The target is a pyocin activator PrtN family protein from unclassified Pseudomonas, and the binder is a nanobody. PrtN proteins switch on genes for pyocins, the toxins that Pseudomonas uses against rival bacteria.

The site poses a mixed chemical problem. Target residues W12, V14, P18 and V21 offer greasy surface, but R11, K13, R24, K25 and K28 crowd around them with positive charge. A binder must cover the first group while answering the second. Every structure and every binding outcome below is computed by a prediction model; nothing has been measured.

Target sequence: MKTTLQLLQERWKVNSLPLYVVRRKYLKSIETEKHLRELIRSGAIQLPTFKLYDSRRAPLHVRLADLAAYLDARAEQAA

Starting nanobody, the first incumbent: EVQLVESGGGLVQAGGSLRLSCVASGIDISDDIMAWYRQPPGNERDWVATIFESLRIYADSVKGRFTVSRDNAKNTLYLQMNSLEPEDTATYYCWDTDYDIWGQGTLVTVSS

This is the structural model for those sequences.
Amino acid sequence: MKTTLQLLQERWKVNSLPLYVVRRKYLKSIETEKHLRELIRSGAIQLPTFKLYDSRRAPLHVRLADLAAYLDARAEQAA
Amino acid sequence: EVQLVESGGGLVQAGGSLRLSCVASGIDISDDIMAWYRQPPGNERDWVATIFESLRIYADSVKGRFTVSRDNAKNTLYLQMNSLEPEDTATYYCWDTDYDIWGQGTLVTVSS
């Protein structure tokens, strides 16, 4: 039986994804990255983010493990 | 019916280039996570490249030589293969990871 993380790893082949990819693929109902960042900052969406390097311009990333945990938590809450 | 059809394969000498196409019908692939895989003779399918939006990621063995792209108006995925080596000889498949649909493949043979 494959875990959520294993399924994500099969599709993406990387350890993290840019936040815009996560929004477009997994959080489509949130219409802008700005709004998604606001929801993450407020705690309404519990999805840890990070930058690959220190820069104001560096894009936010999400680890696949954290995305998997988020998706599992959402499925549990909906049940 | 939903279908992916690869084309553009053939025989090419080492150092040469080929461009593969994967035309989708019955679905719109513009928002899908699409991938190229290849199956060398007598071996399992190996991952080559993945594309979604502006994100493009590649297997280490093809980085710098292969480029994945798509043309959403033509509902087509591409793989540009440069500096081909005999080890690139394989049947190349496209995969729509959202619908879990594979094409039938196109054979690339790289001779020395």

In its modelled pose, the binder's I33, F52, L55 and I57 cover the greasy patch, while D31, E53 and D98 face the basic residues. Each mutant below is built on the incumbent of its moment.

### Trial 1: I33P + S54R

Problem: In CDR1, I33 lies against the target's R11, W12 and K25. In CDR2, S54 hydrogen-bonds to Y20. If I33P + S54R were made, would predicted binding to the target suffer?

Solution: Yes, by a wide margin in the prediction, so the incumbent stays. The model finds no dependable placement for the mutant, which leaves its new contacts unknown. One likely reason is that S54R adds positive charge to a site already rich in it, though the pair can't be separated.

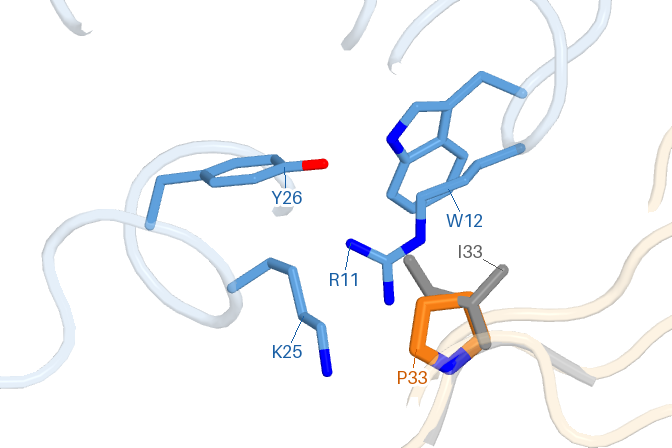
Close-up of I33P laid onto the earlier design's pose, with the old side chain in gray, the new one in orange and target residues R11, W12, K25 and Y26 in blue. In every panel, a dashed line is a polar contact in that particular model; a bond that most other predictions lack is treated as absent in the text.

### Trial 2: I33E

Problem: I33 is changed alone this time, from a greasy side chain to an acidic one. It touches W12, but also the basic R11 and K25. Where would you expect the I33E mutant to stand relative to the incumbent in binding the target?

Solution: Far behind, according to the prediction, and the incumbent stays. No reliable pose emerges. The nearby positive charges might seem to invite an acid, but glutamate gives up the greasy surface that isoleucine offers W12, and that probably costs more.

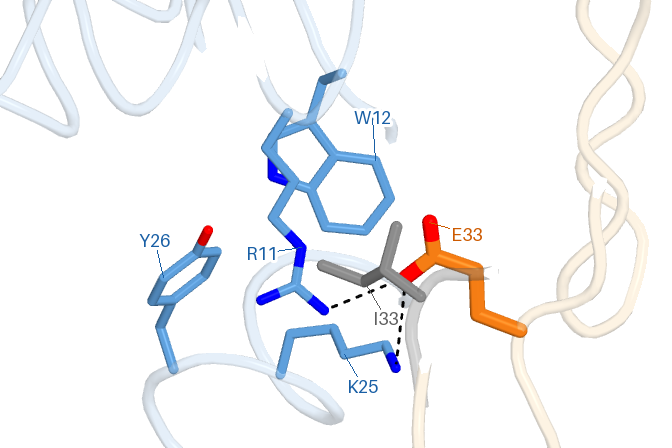
Close-up of I33E with target residues R11, W12, K25 and Y26.

### Trial 3: I33M + L55S

Problem: I33 keeps a greasy side chain, now a flexible one. In CDR2, L55 covers W12, P18 and V21, and its backbone hydrogen-bonds to Y20; serine is smaller and polar. With I33M + L55S, is binding to the target tightened or loosened?

Solution: Loosened, and heavily, in the model's estimate. The incumbent stays, and the mutant's contacts can't be read with any confidence. Serine has little greasy surface to offer W12, P18 and V21, a plausible cause, but I33M may contribute too.

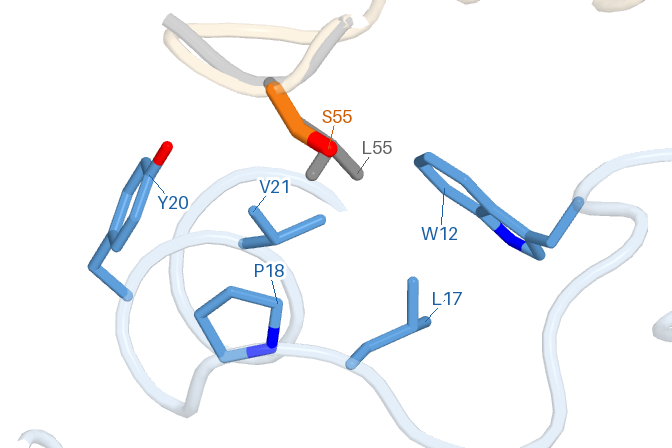
Close-up of L55S laid onto the earlier design's pose, with target residues W12, L17, P18, Y20 and V21.

### Trial 4: L55I + D98E

Problem: Both mutations look mild. L55, over W12, P18 and V21, becomes another greasy residue of the same size. D98, in CDR3, forms salt bridges with R11 and K25, and glutamate keeps its charge. Compare the mutant with the incumbent: which binds the target more tightly?

Solution: The incumbent does, by a large predicted margin, and it stays. The mutant has no trustworthy pose. Since greasiness and charge are both preserved, side-chain shape or length may matter here, but the result doesn't say at which position.

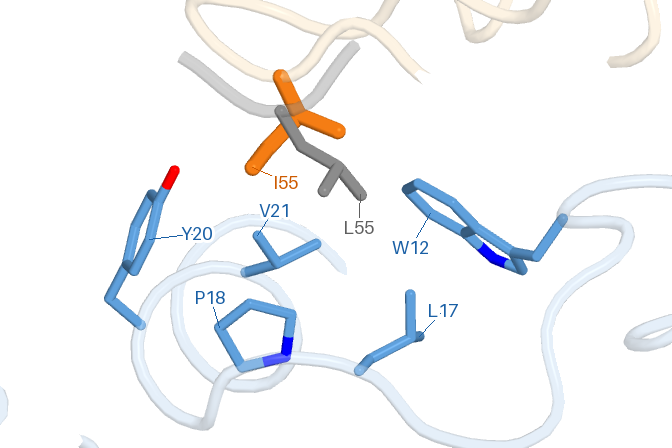
Close-up of L55I with target residues W12, L17, P18, Y20 and V21.

### Trial 5: I33M + E53V

Problem: I33M returns with a new partner. E53, in CDR2, lies against R24 and forms a salt bridge with it; valine can't do the latter. If I33M + E53V were made, would binding to the target suffer?

Solution: Yes, it is predicted to suffer badly, and the incumbent stays. The mutant isn't placed with confidence. Losing the negative charge opposite R24 is a reasonable suspect, although I33M has now been present in two failing pairs and never tested alone.

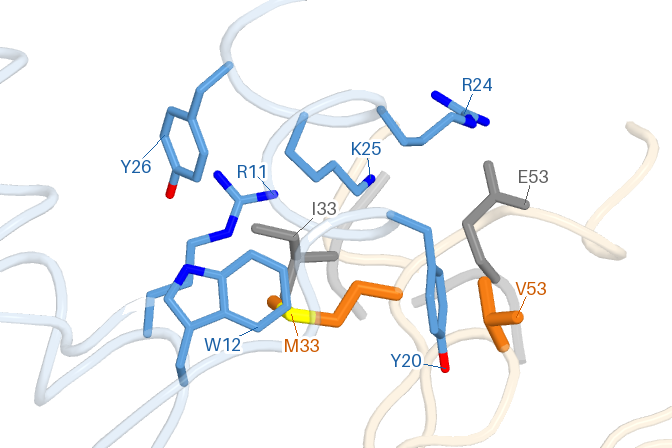
Close-up of I33M + E53V with target residues R11, W12, Y20, R24, K25 and Y26.

### Trial 6: F52M + E53Q

Problem: F52, in CDR2, spreads over W12, V21, R24 and K25. Methionine is greasy but not aromatic. Beside it, E53Q keeps roughly the size of the side chain that pairs with R24 but removes its charge. Where does this mutant stand relative to the incumbent in binding the target?

Solution: Far behind it, the model predicts. The incumbent stays, and no settled pose shows what the new residues touch. The mutant gives up an aromatic ring and a negative charge together, and either loss could plausibly hurt.

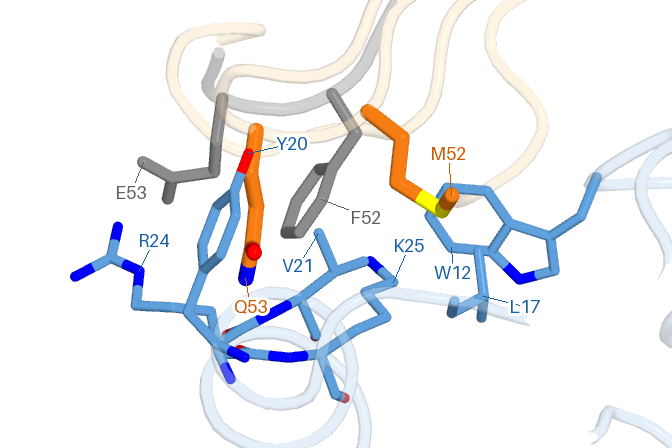
Close-up of F52M + E53Q laid onto the earlier design's pose, with target residues W12, L17, Y20, V21, R24 and K25.

### Trial 7: L55I + T97F

Problem: L55I comes back, again over W12, P18 and V21. In CDR3, T97 hydrogen-bonds to R11, and phenylalanine is much larger and can't do so through its side chain. With L55I + T97F, is binding to the target tightened or loosened?

Solution: Loosened, and by a lot, if the prediction holds. The incumbent stays. The mutant's contacts remain unresolved. A bulky ring may fit poorly where a small threonine sat, but L55I has accompanied both of its partners into failure, so blame can't be assigned.

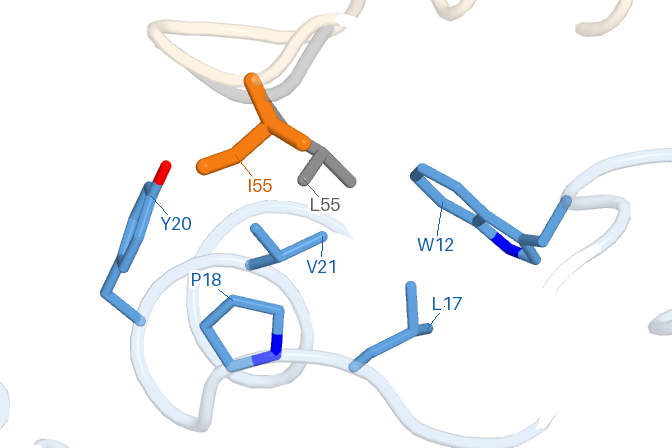
Close-up of L55I laid onto the earlier design's pose, with target residues W12, L17, P18, Y20 and V21.

### Trial 8: D31G + F52Y

Problem: D31, in CDR1, forms salt bridges with R24 and K28; glycine has no side chain at all. F52, over W12, V21, R24 and K25, keeps its ring but gains a hydroxyl. Which binds the target more tightly, this mutant or the incumbent?

Solution: The incumbent, with a large predicted advantage, so it stays. The model can't settle on a pose for the mutant. Removing the acid that answers R24 and K28 is a likely cost; whether the added hydroxyl also hurts can't be told.

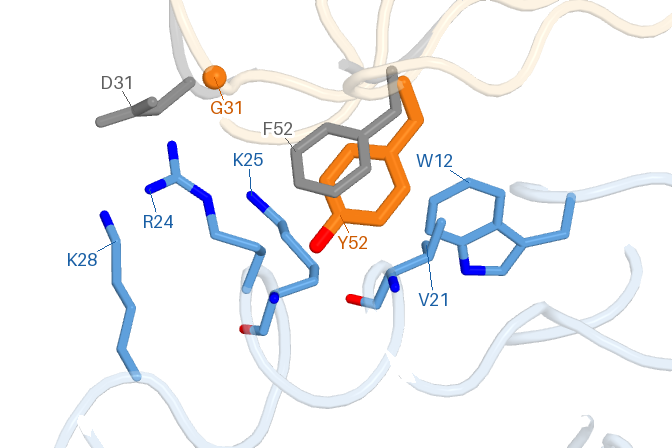
Close-up of F52Y + D31G laid onto the earlier design's pose, with target residues W12, V21, R24, K25 and K28.

### Trial 9: L55F + D98Y

Problem: L55 becomes a larger, aromatic residue over W12, P18 and V21. D98, which forms salt bridges with R11 and K25, becomes an uncharged one. If L55F + D98Y were made, would binding to the target suffer?

Solution: Yes, severely, by the model's reckoning, and the incumbent stays. Again there is no pose to trust. Tyrosine can't replace the negative charge facing R11 and K25, which may be the reason, but the pair leaves L55F unjudged.

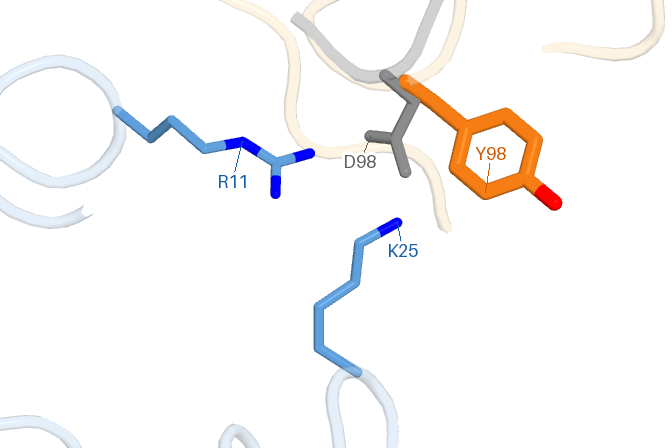
Close-up of D98Y laid onto the earlier design's pose, with target residues R11 and K25.

### Trial 10: T97E

Problem: T97 hydrogen-bonds to the target's R11. Glutamate would bring a negative charge toward that positive one, and D98 next door is already acidic. Where does the T97E mutant stand relative to the incumbent in binding the target?

Solution: Well behind, the prediction says, and the incumbent stays. No firm pose is found, so a new salt bridge with R11 can't be claimed. Perhaps the larger, charged side chain is poorly tolerated beside D98; opposite charge alone isn't enough.

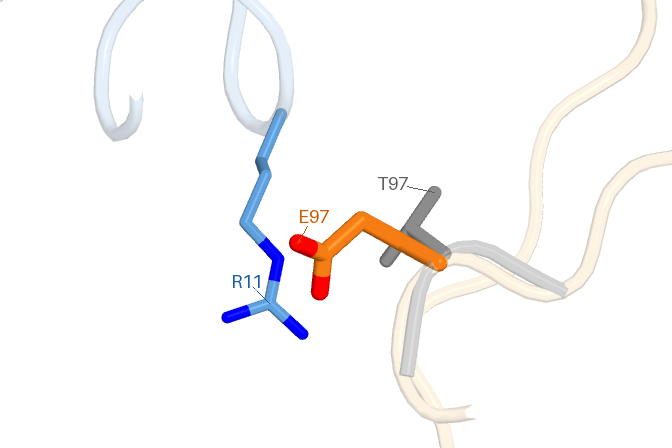
Close-up of T97E laid onto the earlier design's pose, with target residue R11.

### Trial 11: F52V + S54W

Problem: F52 shrinks to a small greasy residue where it covers W12, V21, R24 and K25. S54, hydrogen-bonded to Y20, grows into the largest side chain of all. With F52V + S54W, is binding to the target tightened or loosened?

Solution: Loosened a great deal, as the model sees it; the incumbent stays. The mutant's new contacts can't be established. Valine covers less surface than phenylalanine, and tryptophan needs far more room than serine, so both changes of size are suspects.

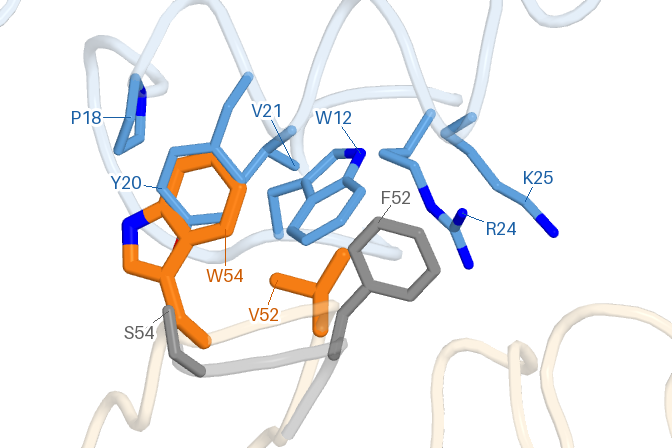
Close-up of F52V + S54W laid onto the earlier design's pose, with target residues W12, P18, Y20, V21, R24 and K25.

### Trial 12: I57K

Problem: I57, at the end of CDR2, lies against the target's W12 and V14. Lysine is long and positively charged. Compare the I57K mutant with the incumbent: which binds the target more tightly?

Solution: The incumbent, by a wide predicted margin, and it stays. The mutant has no confident placement. Here a single mutation carries the result: a charged side chain probably suits W12 and V14 poorly, and the target's K13 lies between them in sequence, adding like charge.

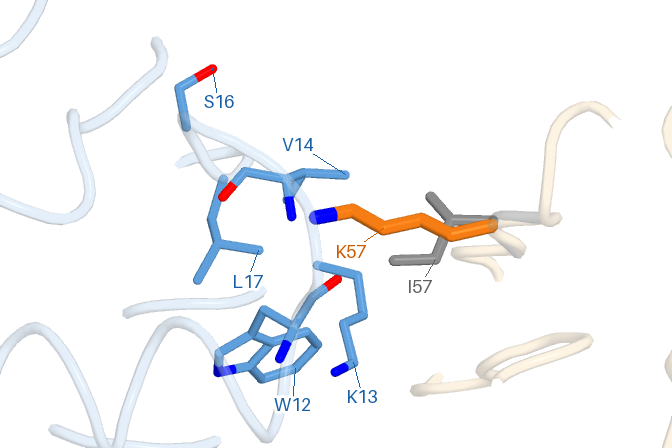
Close-up of I57K laid onto the earlier design's pose, with target residues W12, K13, V14, S16 and L17.

### Trial 13: D31E + T97A

Problem: D31, paired with R24 and K28, keeps its charge but gains length. T97 loses the side chain that accompanies its hydrogen bond to R11. If D31E + T97A were made, would binding to the target suffer?

Solution: No, it is predicted to improve, and this mutant becomes the incumbent. E31 keeps both salt bridges, to R24 and K28. A97 has only a marginal contact with R11, and D98 loses its salt bridge to R11. The contact changes don't explain the gain, and neither mutation can claim it alone.

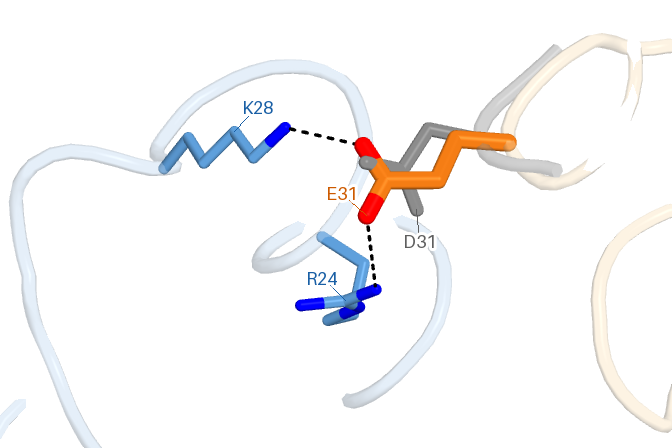
Close-up of D31E with target residues R24 and K28.

### Trial 14: E31D + I57Q

Problem: E31, now bridging R24 and K28, goes back to aspartate. I57, against W12 and V14, becomes polar but uncharged. Where does this mutant stand relative to the new incumbent in binding the target?

Solution: Far behind in the prediction, so the incumbent stays. The pose is too uncertain to read. Glutamine is a poorer match than isoleucine for greasy W12 and V14, a likely contributor, though the shorter acid at 31 changes at the same time.

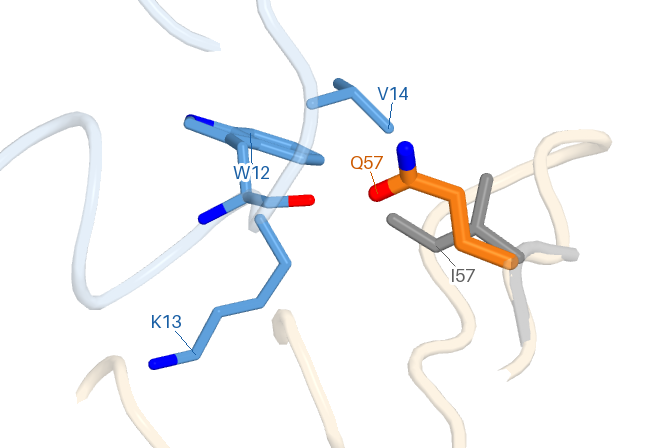
Close-up of I57Q laid onto the earlier design's pose, with target residues W12, K13 and V14.

### Trial 15: L55F + D100N

Problem: L55F returns with a different partner. In the present incumbent, L55 touches W12 and V21. D100, in CDR3, has no steady contact with the target, and asparagine removes its charge. With L55F + D100N, is binding to the target tightened or loosened?

Solution: Tightened, the model predicts, and this mutant is the new incumbent. F55 reaches W12, L17, P18 and V21, while N100 still touches nothing steadily. The larger ring covering more greasy surface is a plausible reason, but D100N may share in the gain.

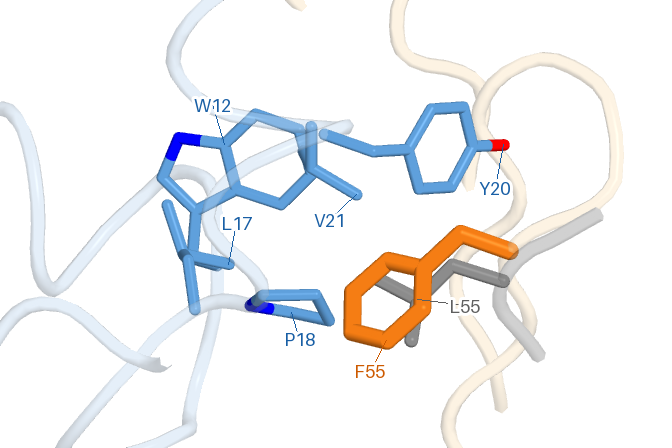
Close-up of L55F with target residues W12, L17, P18, Y20 and V21.

### Trial 16: F55Y

Problem: F55 lies over W12, L17, P18 and V21. Tyrosine keeps the ring and adds one hydroxyl. Which binds the target more tightly, the F55Y mutant or the incumbent?

Solution: The incumbent, and the predicted gap is large, so it stays. No dependable pose is available for Y55. With only this mutation in play, the hydroxyl is the difference; a polar group is probably unwelcome among such greasy neighbors.

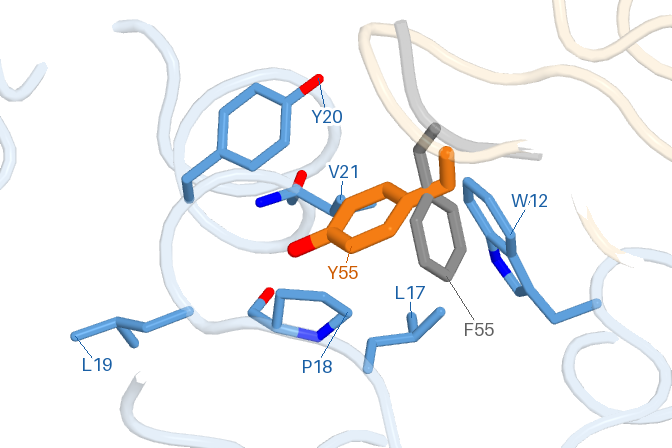
Close-up of F55Y laid onto the earlier design's pose, with target residues W12, L17, P18, L19, Y20 and V21.

### Trial 17: I33K

Problem: I33 still touches R11, W12 and K25. Lysine keeps a long carbon chain but ends in a positive charge. If I33K were made, would binding to the target suffer?

Solution: Yes, and greatly, by prediction; the incumbent stays. The model offers no firm pose. Lysine probably meets repulsion from R11 and K25, and its charge suits W12's greasy surface less well than isoleucine does.

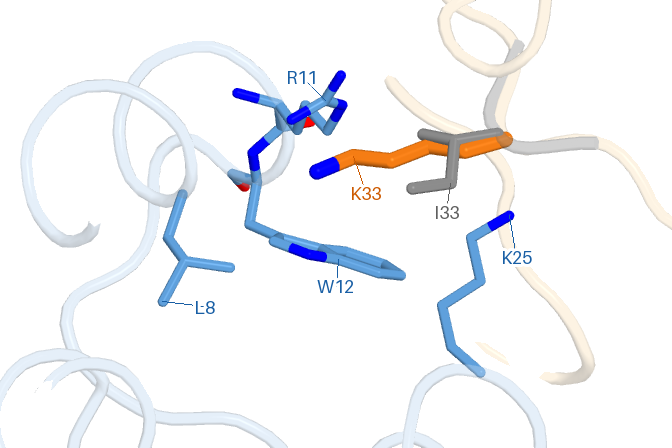
Close-up of I33K laid onto the earlier design's pose, with target residues L8, R11, W12 and K25.

### Trial 18: R56K

Problem: R56 sits in CDR2 between F55 and I57, yet has no steady contact with the target. Lysine keeps the positive charge on a different side chain. Where does the R56K mutant stand relative to the incumbent in binding the target?

Solution: Ahead of it, in the model's prediction, and it becomes the incumbent. K56 has no steady target contact either, so the contacts don't explain the gain.

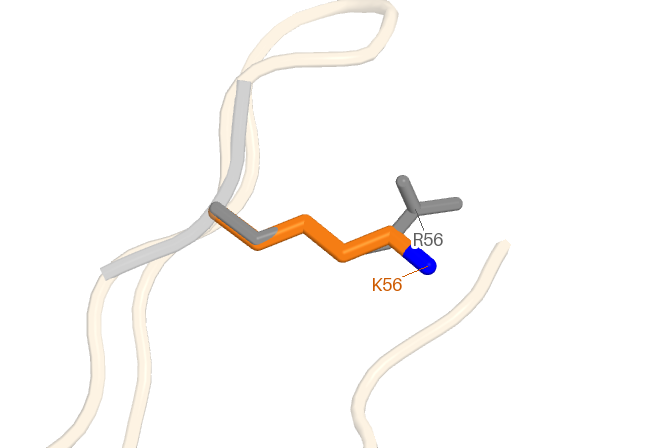
Close-up of R56K, with no target residue close enough to be drawn.

### The final design

The last incumbent is the best design overall, predicted to bind far better than the start. It carries D31E, L55F, R56K, T97A and D100N.

Final nanobody: EVQLVESGGGLVQAGGSLRLSCVASGIDISEDIMAWYRQPPGNERDWVATIFESFKIYADSVKGRFTVSRDNAKNTLYLQMNSLEPEDTATYYCWDADYNIWGQGTLVTVSS

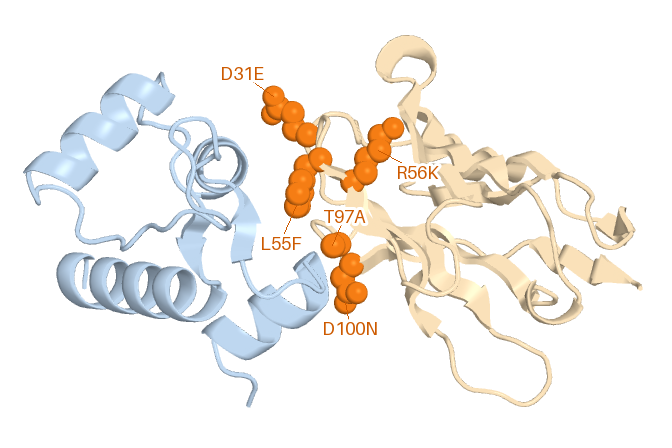
The whole final complex, with the target in pale blue, the binder in pale orange and the side chains that differ from the start as orange spheres.

### What this target wants from a binder

The predictions favor a greasy center with acids around it. Position 33 wants isoleucine: glutamate and lysine each fail alone, and proline and methionine fail in pairs. Position 57 also favors isoleucine over W12 and V14, since lysine fails alone and glutamine fails in a pair.

Position 55 favors phenylalanine, with some doubt. It appears in one improved pair and one failed pair, but changing it to tyrosine alone is predicted to be costly. Phenylalanine at 52 is worth keeping, as methionine, tyrosine and valine all fail there, though always with a partner.

Around that center, keep an acid at 31 for R24 and K28, at 53 for R24, and at 98 for K25. Glutamate at 31 belongs to an improved pair, while the evidence at 53 and 98 comes only from failed pairs. At 97, small alanine is compatible with a better design; glutamate fails alone.

Avoid placing charge or extra polarity against W12 and its greasy neighbors, and don't assume that an added acid will help just because a basic residue is near. Finally, R56K is a reminder that a position without steady contact can still shift the prediction, for reasons the contacts don't reveal.